Engineer: The target surface here is a stretch of strands and adjoining loops on the bacterial protein ApaG, covered by a 71-residue minibinder.

The target sequence is MVRIQVFPEYIPEQSSPEVSRFSFTYRVIITNLGMAKVKLLSRHWLIINAEGDQERVDGPGVVGYTPELEAGESFEYSSHCPINTNWGTMEGSYTMMREDGSKFEANIERFYLVSDEVLA

The starting binder is PSSLSELARELQEAIERYIERVRESGGGGESNRELNRELARLIRELNAELAREYERDDPAASPSRRVFDPI

Structure prediction before any mutation:
């Protein structure tokens, strides 16, 4: 079993609300709670803004790595998500591989990006 | 803990209803902007509670590696 924890944060210095640019970071901690080694192969994101517009991002690894996690080991990374509304959501999965080559999806529950800016 | 789960469920439902309203109305309008501000406030409350929950449970116990990249 793989646990995924996400900590989003608004970045005002990389945002320009006057032109609908809202930038966020999100820090991810991935923990292998299982007994056997697993490898992260790919990431799959669904990003939805406050107008219901959707963007999908699929790619190999995370931040240039395909980490292998021993039992109890964690991997942590941060990444960026720009959106054109003052809040939005992200959700998705990582494709993981077991030692025998079989694959499974580690679910990433929806988390929320929200600006600190006060809108009129 | 049960209040956090209830807040998260209520917020998810409110967001889904709001997005449906915006898509059906074509967006805009003062009432939609007011609802957007209210939802943003509730989202901030949820995120603050989640951050406090994670800090209480395991603030520094896990081994990890840090790297950065765009999405």
């Amino acid at each position: 079993m793989v646990r995924i924890q996400v900590f989003p944060e608004y970045i005002p210095e990389q945002s320009s609300p006057e032109v609908s640019r809202f930038s966020f970071t999100y820090r991810v901690i991935i923990t292998n709670l299982g007994m056997a080694k697993v490898k992260l192969l790919s990431r799959h994101w669904l990003i939805i803004n406050a107008e219901g517009d959707q963007e999908r991002v699929d790619g190999p690894g995370v931040v240039g790595y395909t980490p292998e996690l021993e039992a109890g080991e964690s991997f942590e990374y941060s990444s960026h998500c720009p959106i054109n509304t003052n809040w939005g959501t992200m959700e998705g999965s990582y494709t993981m591989m077991r030692e025998d080559g079989s694959k499974f999806e580690a679910n990433i529950e929806r988390f929320y990006l929200v600006s600190d800016e006060v809108l009129a | 803990p049960s209040s956090l789960s209830e807040l998260a469920r209520e917020l998810q439902e409110a967001i889904e209803r709001y997005i449906e309203r915006v898509r059906e109305s074509g967006g805009g309008g003062e009432s939609n902007r007011e609802l957007n501000r209210e939802l943003a406030r509730l989202i901030r409350e949820l995120n603050a509670e989640l951050a406090r929950e994670y800090e209480r449970d395991d603030p520094a116990a896990s081994p990890s590696r840090r790297v950065f990249d765009p999405i």

Analyst: Two binder helices lie against the target's Trp87, Tyr112 and Val114, and a tail runs past its Glu76 and Ser78. All structures and outcomes here are computed estimates, not measurements.

Engineer: How do you rate L39F in helix 2, with R66E and F68Y in the tail?

Analyst: Neutral in the prediction, so the working design stays. Phe39 meets the target's Trp87 as leucine does. Glu66 loses the salt bridge to target Glu76 but also avoids the like-charged Arg27, effects that may cancel. Tyr68 trades target Ser78 for a graze of His80.

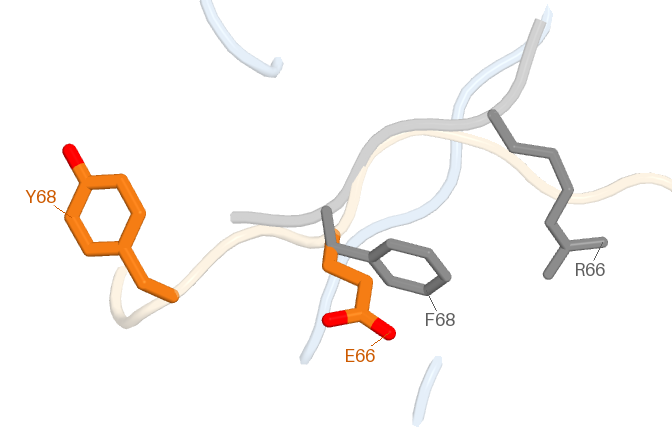
F68Y and R66E, with no target residue near enough to draw; close-ups show old side chains gray, new ones orange and target residues blue. Each close-up shows one of several predicted models, with close polar atoms joined by dashes; the text counts only contacts that most of the models share.

Engineer: Do F68L and D69R strengthen binding?

Analyst: No, predicted binding stays about the same, and neither is kept. The tail lets go of the target's Ser78 and Val63, suggesting those contacts are worth little.

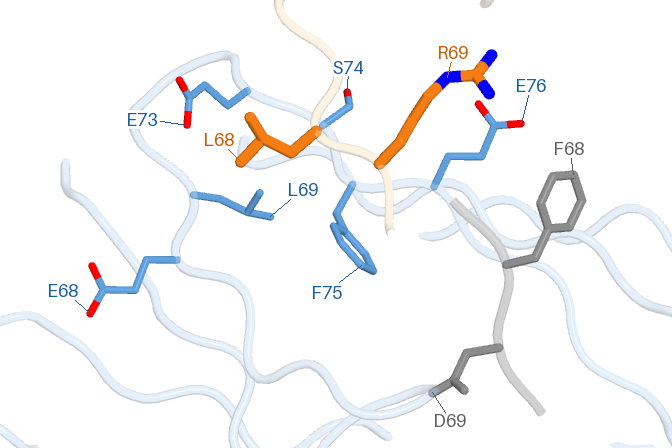
F68L and D69R beside target residues including Phe75 and Glu76.

Engineer: With Y18F and I19T in helix 1, does the variant hold on as well?

Analyst: No, it is predicted to hold far less well, with no reliable placement. Originally Tyr18 rests on target Trp87 and Ile19 on Gly52. Losing the hydroxyl or shrinking the isoleucine could be responsible.

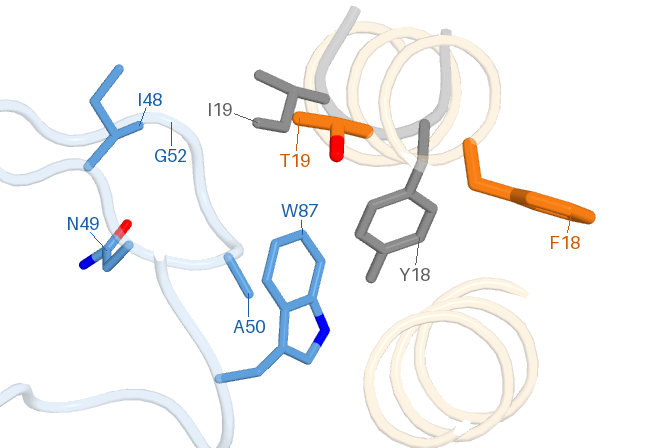
Y18F and I19T near the target's Ala50, Gly52 and Trp87.

Engineer: Do R37K and L46M in helix 2, with D69P, weaken the interaction?

Analyst: Yes, greatly, and the predicted arrangement becomes uncertain. The original residues meet the target's Leu119, Tyr112 and Val63, respectively. Methionine is more flexible than leucine and proline constrains the backbone, but no replacement can be singled out.

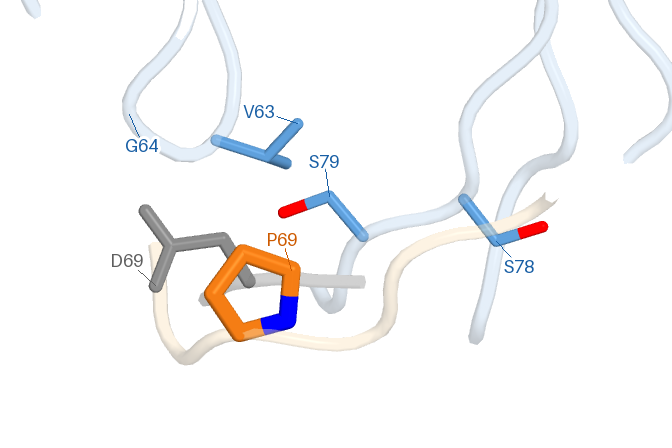
D69P near the target's Val63, Gly64, Ser78 and Ser79.

Engineer: Does A51R in helix 2 make a weaker binder?

Analyst: A stronger one is predicted, and it becomes the working design. Alanine makes no lasting contact, while the longer arginine just reaches the target's Phe7 and Pro8. So light a touch may not explain the whole gain.

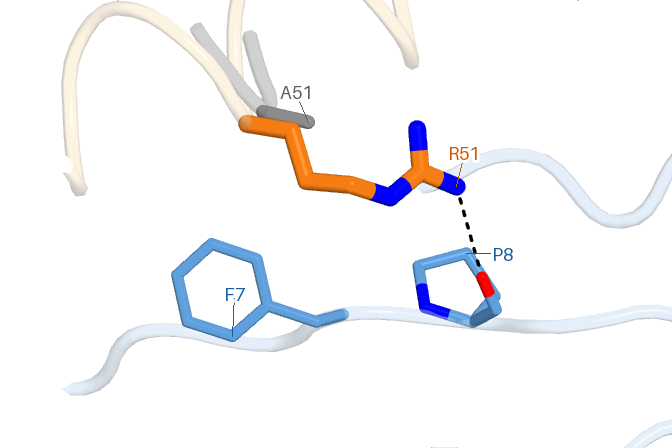
A51R beside the target's Phe7 and Pro8.

Engineer: Does I71F, at the tail's tip, compromise binding?

Analyst: Yes, in the prediction, so isoleucine stays. Both keep a backbone hydrogen bond to target His80 and contact Cys81. Phenylalanine also reaches Ile47, Val57, Pro82 and Met90, so the contacts don't explain the loss; perhaps the ring fits awkwardly.

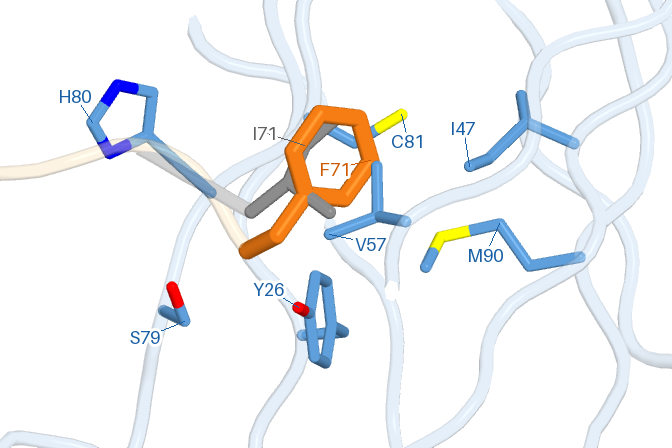
I71F among target residues including Ile47, Val57, Cys81 and Met90.

Engineer: Does R44V in helix 2 help or hurt?

Analyst: It hurts badly in the prediction, leaving no convincing complex. Arg44 lies against target Val114 and hydrogen-bonds to the backbone of Ser115. Valine is short and lacks a side-chain donor, which probably costs that anchor.

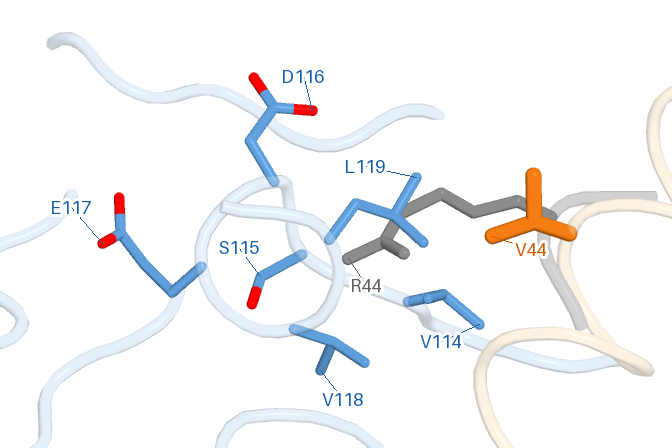
R44V beside the target's Val114 through Leu119.

Engineer: Does F68L alone strengthen binding?

Analyst: No, computed binding is about level, and it is set aside. Phenylalanine skims target Ser78, and leucine skims Ser78 and His80. The ring seems dispensable.

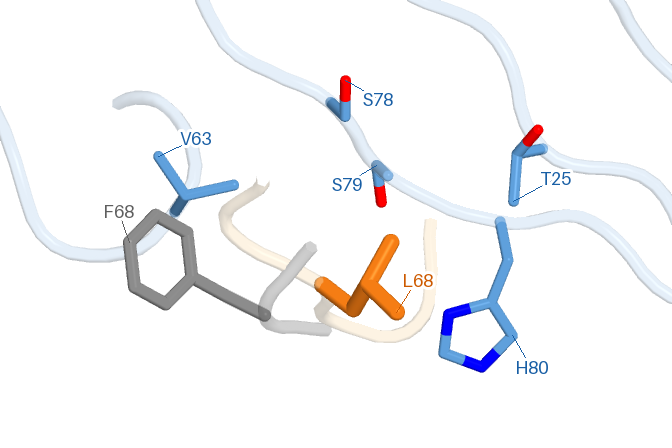
F68L near target residues including Val63, Ser78 and His80.

Engineer: Does a variant with I19T and R23H in helix 1, plus D69S, hold on as well?

Analyst: No, its predicted hold is weaker. Thr19 leaves target Gly52 and only brushes Ala50. His23 loses arginine's hydrogen bonds to the Glu51 and Gly52 backbone, and Ser69 loses backbone bonds to Ser79 and His80. Any of these could contribute.

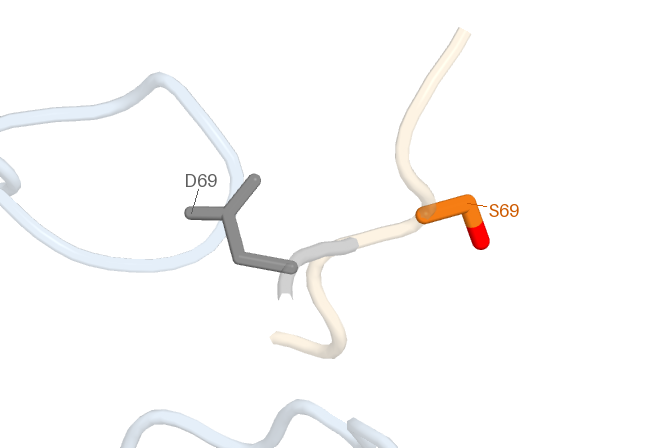
D69S, with no target residue near enough to draw.

Engineer: Does L39E weaken the interaction?

Analyst: Yes, sharply in the model, and the binder's placement becomes doubtful. Leu39 sits lightly against target Trp87. Since phenylalanine is tolerated in an earlier variant, the likely problem is a charge beside that hydrophobic ring.

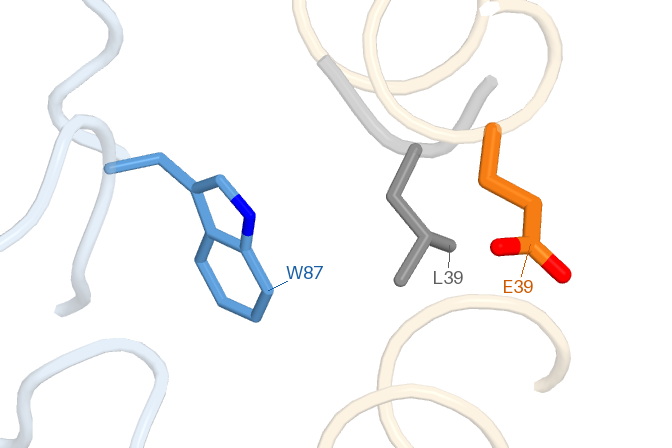
L39E next to the target's Trp87.

Engineer: Would I19H make a weaker binder?

Analyst: No, it is expected to be stronger, and it joins the working design. Isoleucine simply rests on target Gly52. Histidine keeps that contact, adds Glu51, and hydrogen-bonds to the backbone of Ala50 and Gly52. Its polar ring appears to suit this turn's exposed backbone.

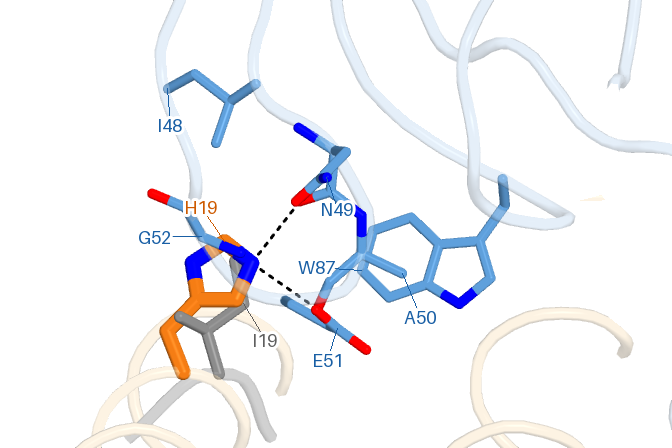
I19H beside the target's Ile48 through Gly52, and Trp87.

Engineer: Does R44N compromise binding?

Analyst: Yes, heavily, with no dependable complex predicted. Asparagine can donate hydrogen bonds, but is probably too short to lie along target Val114 and reach Ser115. Taken with valine, this suggests arginine's length matters.

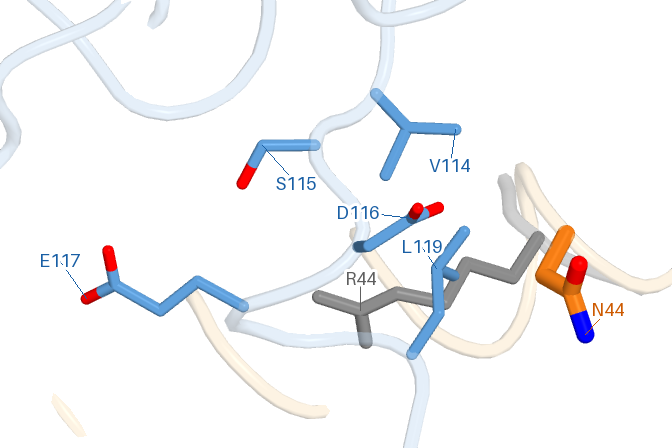
R44N near the target's Val114 through Glu117, and Leu119.

Engineer: How do you rate L11V in helix 1, with V67L and F68L?

Analyst: They help in the prediction, and all three are carried forward. Val11 keeps leucine's contact with target Tyr112. Leu67 reaches Thr25, Ser78 and Ser79, where valine has no stable partner, while Leu68 gives up Val63 and Ser78. Binder Arg37 and Arg51 also gain hydrogen bonds to the target backbone, so the credit can't be assigned.

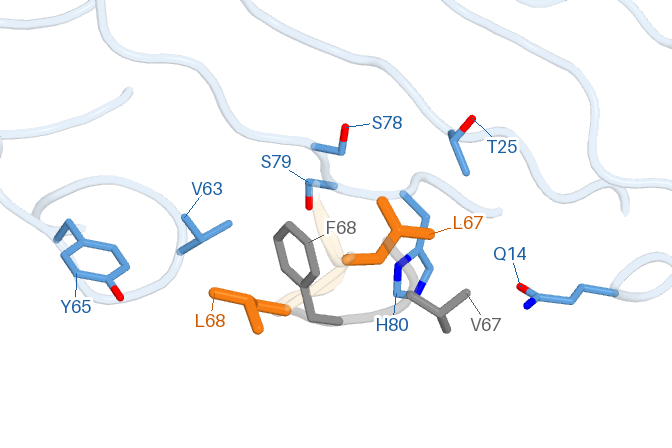
V67L and F68L near target residues including Thr25, Ser78 and Ser79.

Engineer: Do Q12P in helix 1 and R66G in the tail strengthen binding?

Analyst: Yes, predicted binding strengthens, and both enter the working design. Pro12 loses glutamine's hydrogen bonds to target Arg110 and Tyr112, while position 66 grazes Ser78 either way. Binder Arg65 gains contact with target Phe75, and Pro70 a backbone bond to Ser79. Glycine may let the tail settle, though its effect isn't isolated.

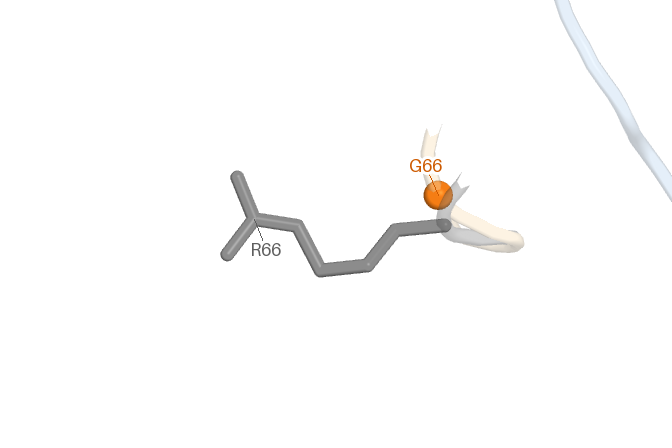
R66G, with no target residue near enough to draw.

Engineer: With A8R and P12E in helix 1, plus D69R, does it hold on as well?

Analyst: Yes, about as well in the model, and the working design is unchanged. Arg8 and Glu12 form new salt bridges with the target's Glu109 and Arg110, respectively. Meanwhile the tail loses contacts with target Val63, Phe75, Ser79 and His80, possibly offsetting them.

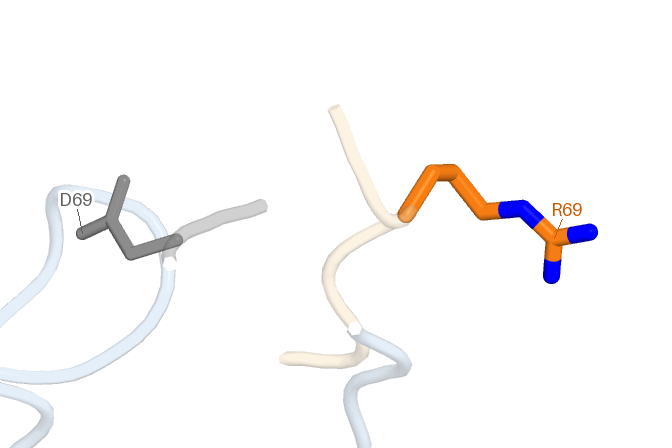
D69R, with no target residue near enough to draw.

Engineer: Does G27R, in the loop between the helices, weaken the interaction?

Analyst: No, the computed interaction is essentially unaffected, and glycine stays. Neither residue steadily engages the target. Some tail contacts disappear without apparent cost.

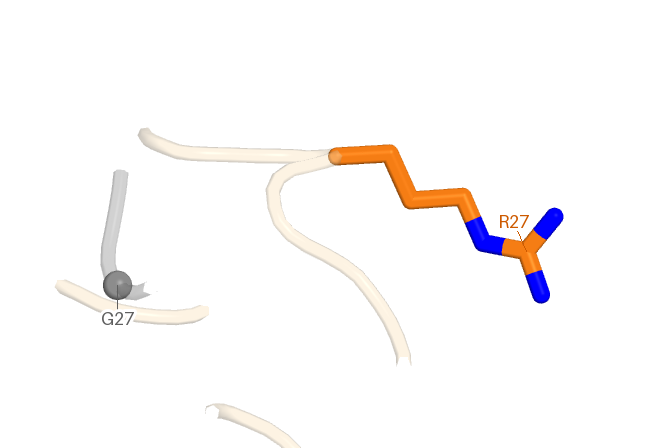
G27R, with no target residue near enough to draw.

Engineer: Does L67R make a weaker binder?

Analyst: It is predicted to be equivalent, so leucine remains. Leucine now only brushes the target's Ser78 and Ser79, and arginine brushes Ser78. Such a peripheral position probably accommodates either.

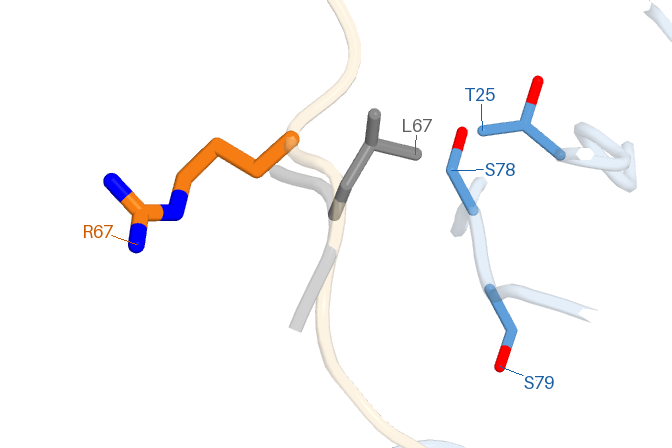
L67R near the target's Thr25, Ser78 and Ser79.

Engineer: Which design comes out best overall?

Analyst: The one carrying L11V, Q12P, I19H, A51R, R66G, V67L and F68L. It has a confidently modelled interface and is predicted to bind far better than the start.

Its sequence is PSSLSELAREVPEAIERYHERVRESGGGGESNRELNRELARLIRELNAELRREYERDDPAASPSRGLLDPI

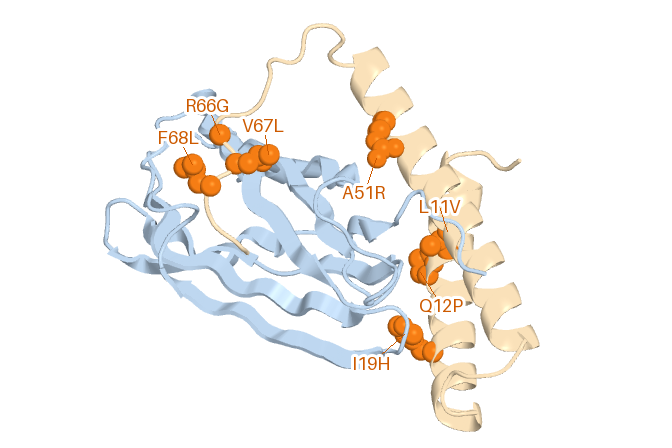
The final complex, with the target pale blue, the binder pale orange and side chains that differ from the start as orange spheres.

Engineer: So what does this target want from a binder?

Analyst: The predictions favor hydrophobic cover for the target's Trp87, Tyr112 and Val114, supplied by binder Val11, Ile15, Tyr18, Leu39, Ile43 and Leu46. Around that, they favor side chains that hydrogen-bond to the target backbone: His19 at the turn around Ala50, Asn47 at Tyr112, and above all the long Arg44 at Ser115. Arginine is also preferred to alanine at binder position 51, near target Phe7 and Pro8.

In the tail, they favor Ile71 against the target's Ile47, Val57 and Cys81, while binder positions 67 and 68 tolerate some variety. They disfavor a negative charge at 39, a short side chain at 44 and phenylalanine at 71. Threonine at 19 is suspect, though it only appears alongside other replacements.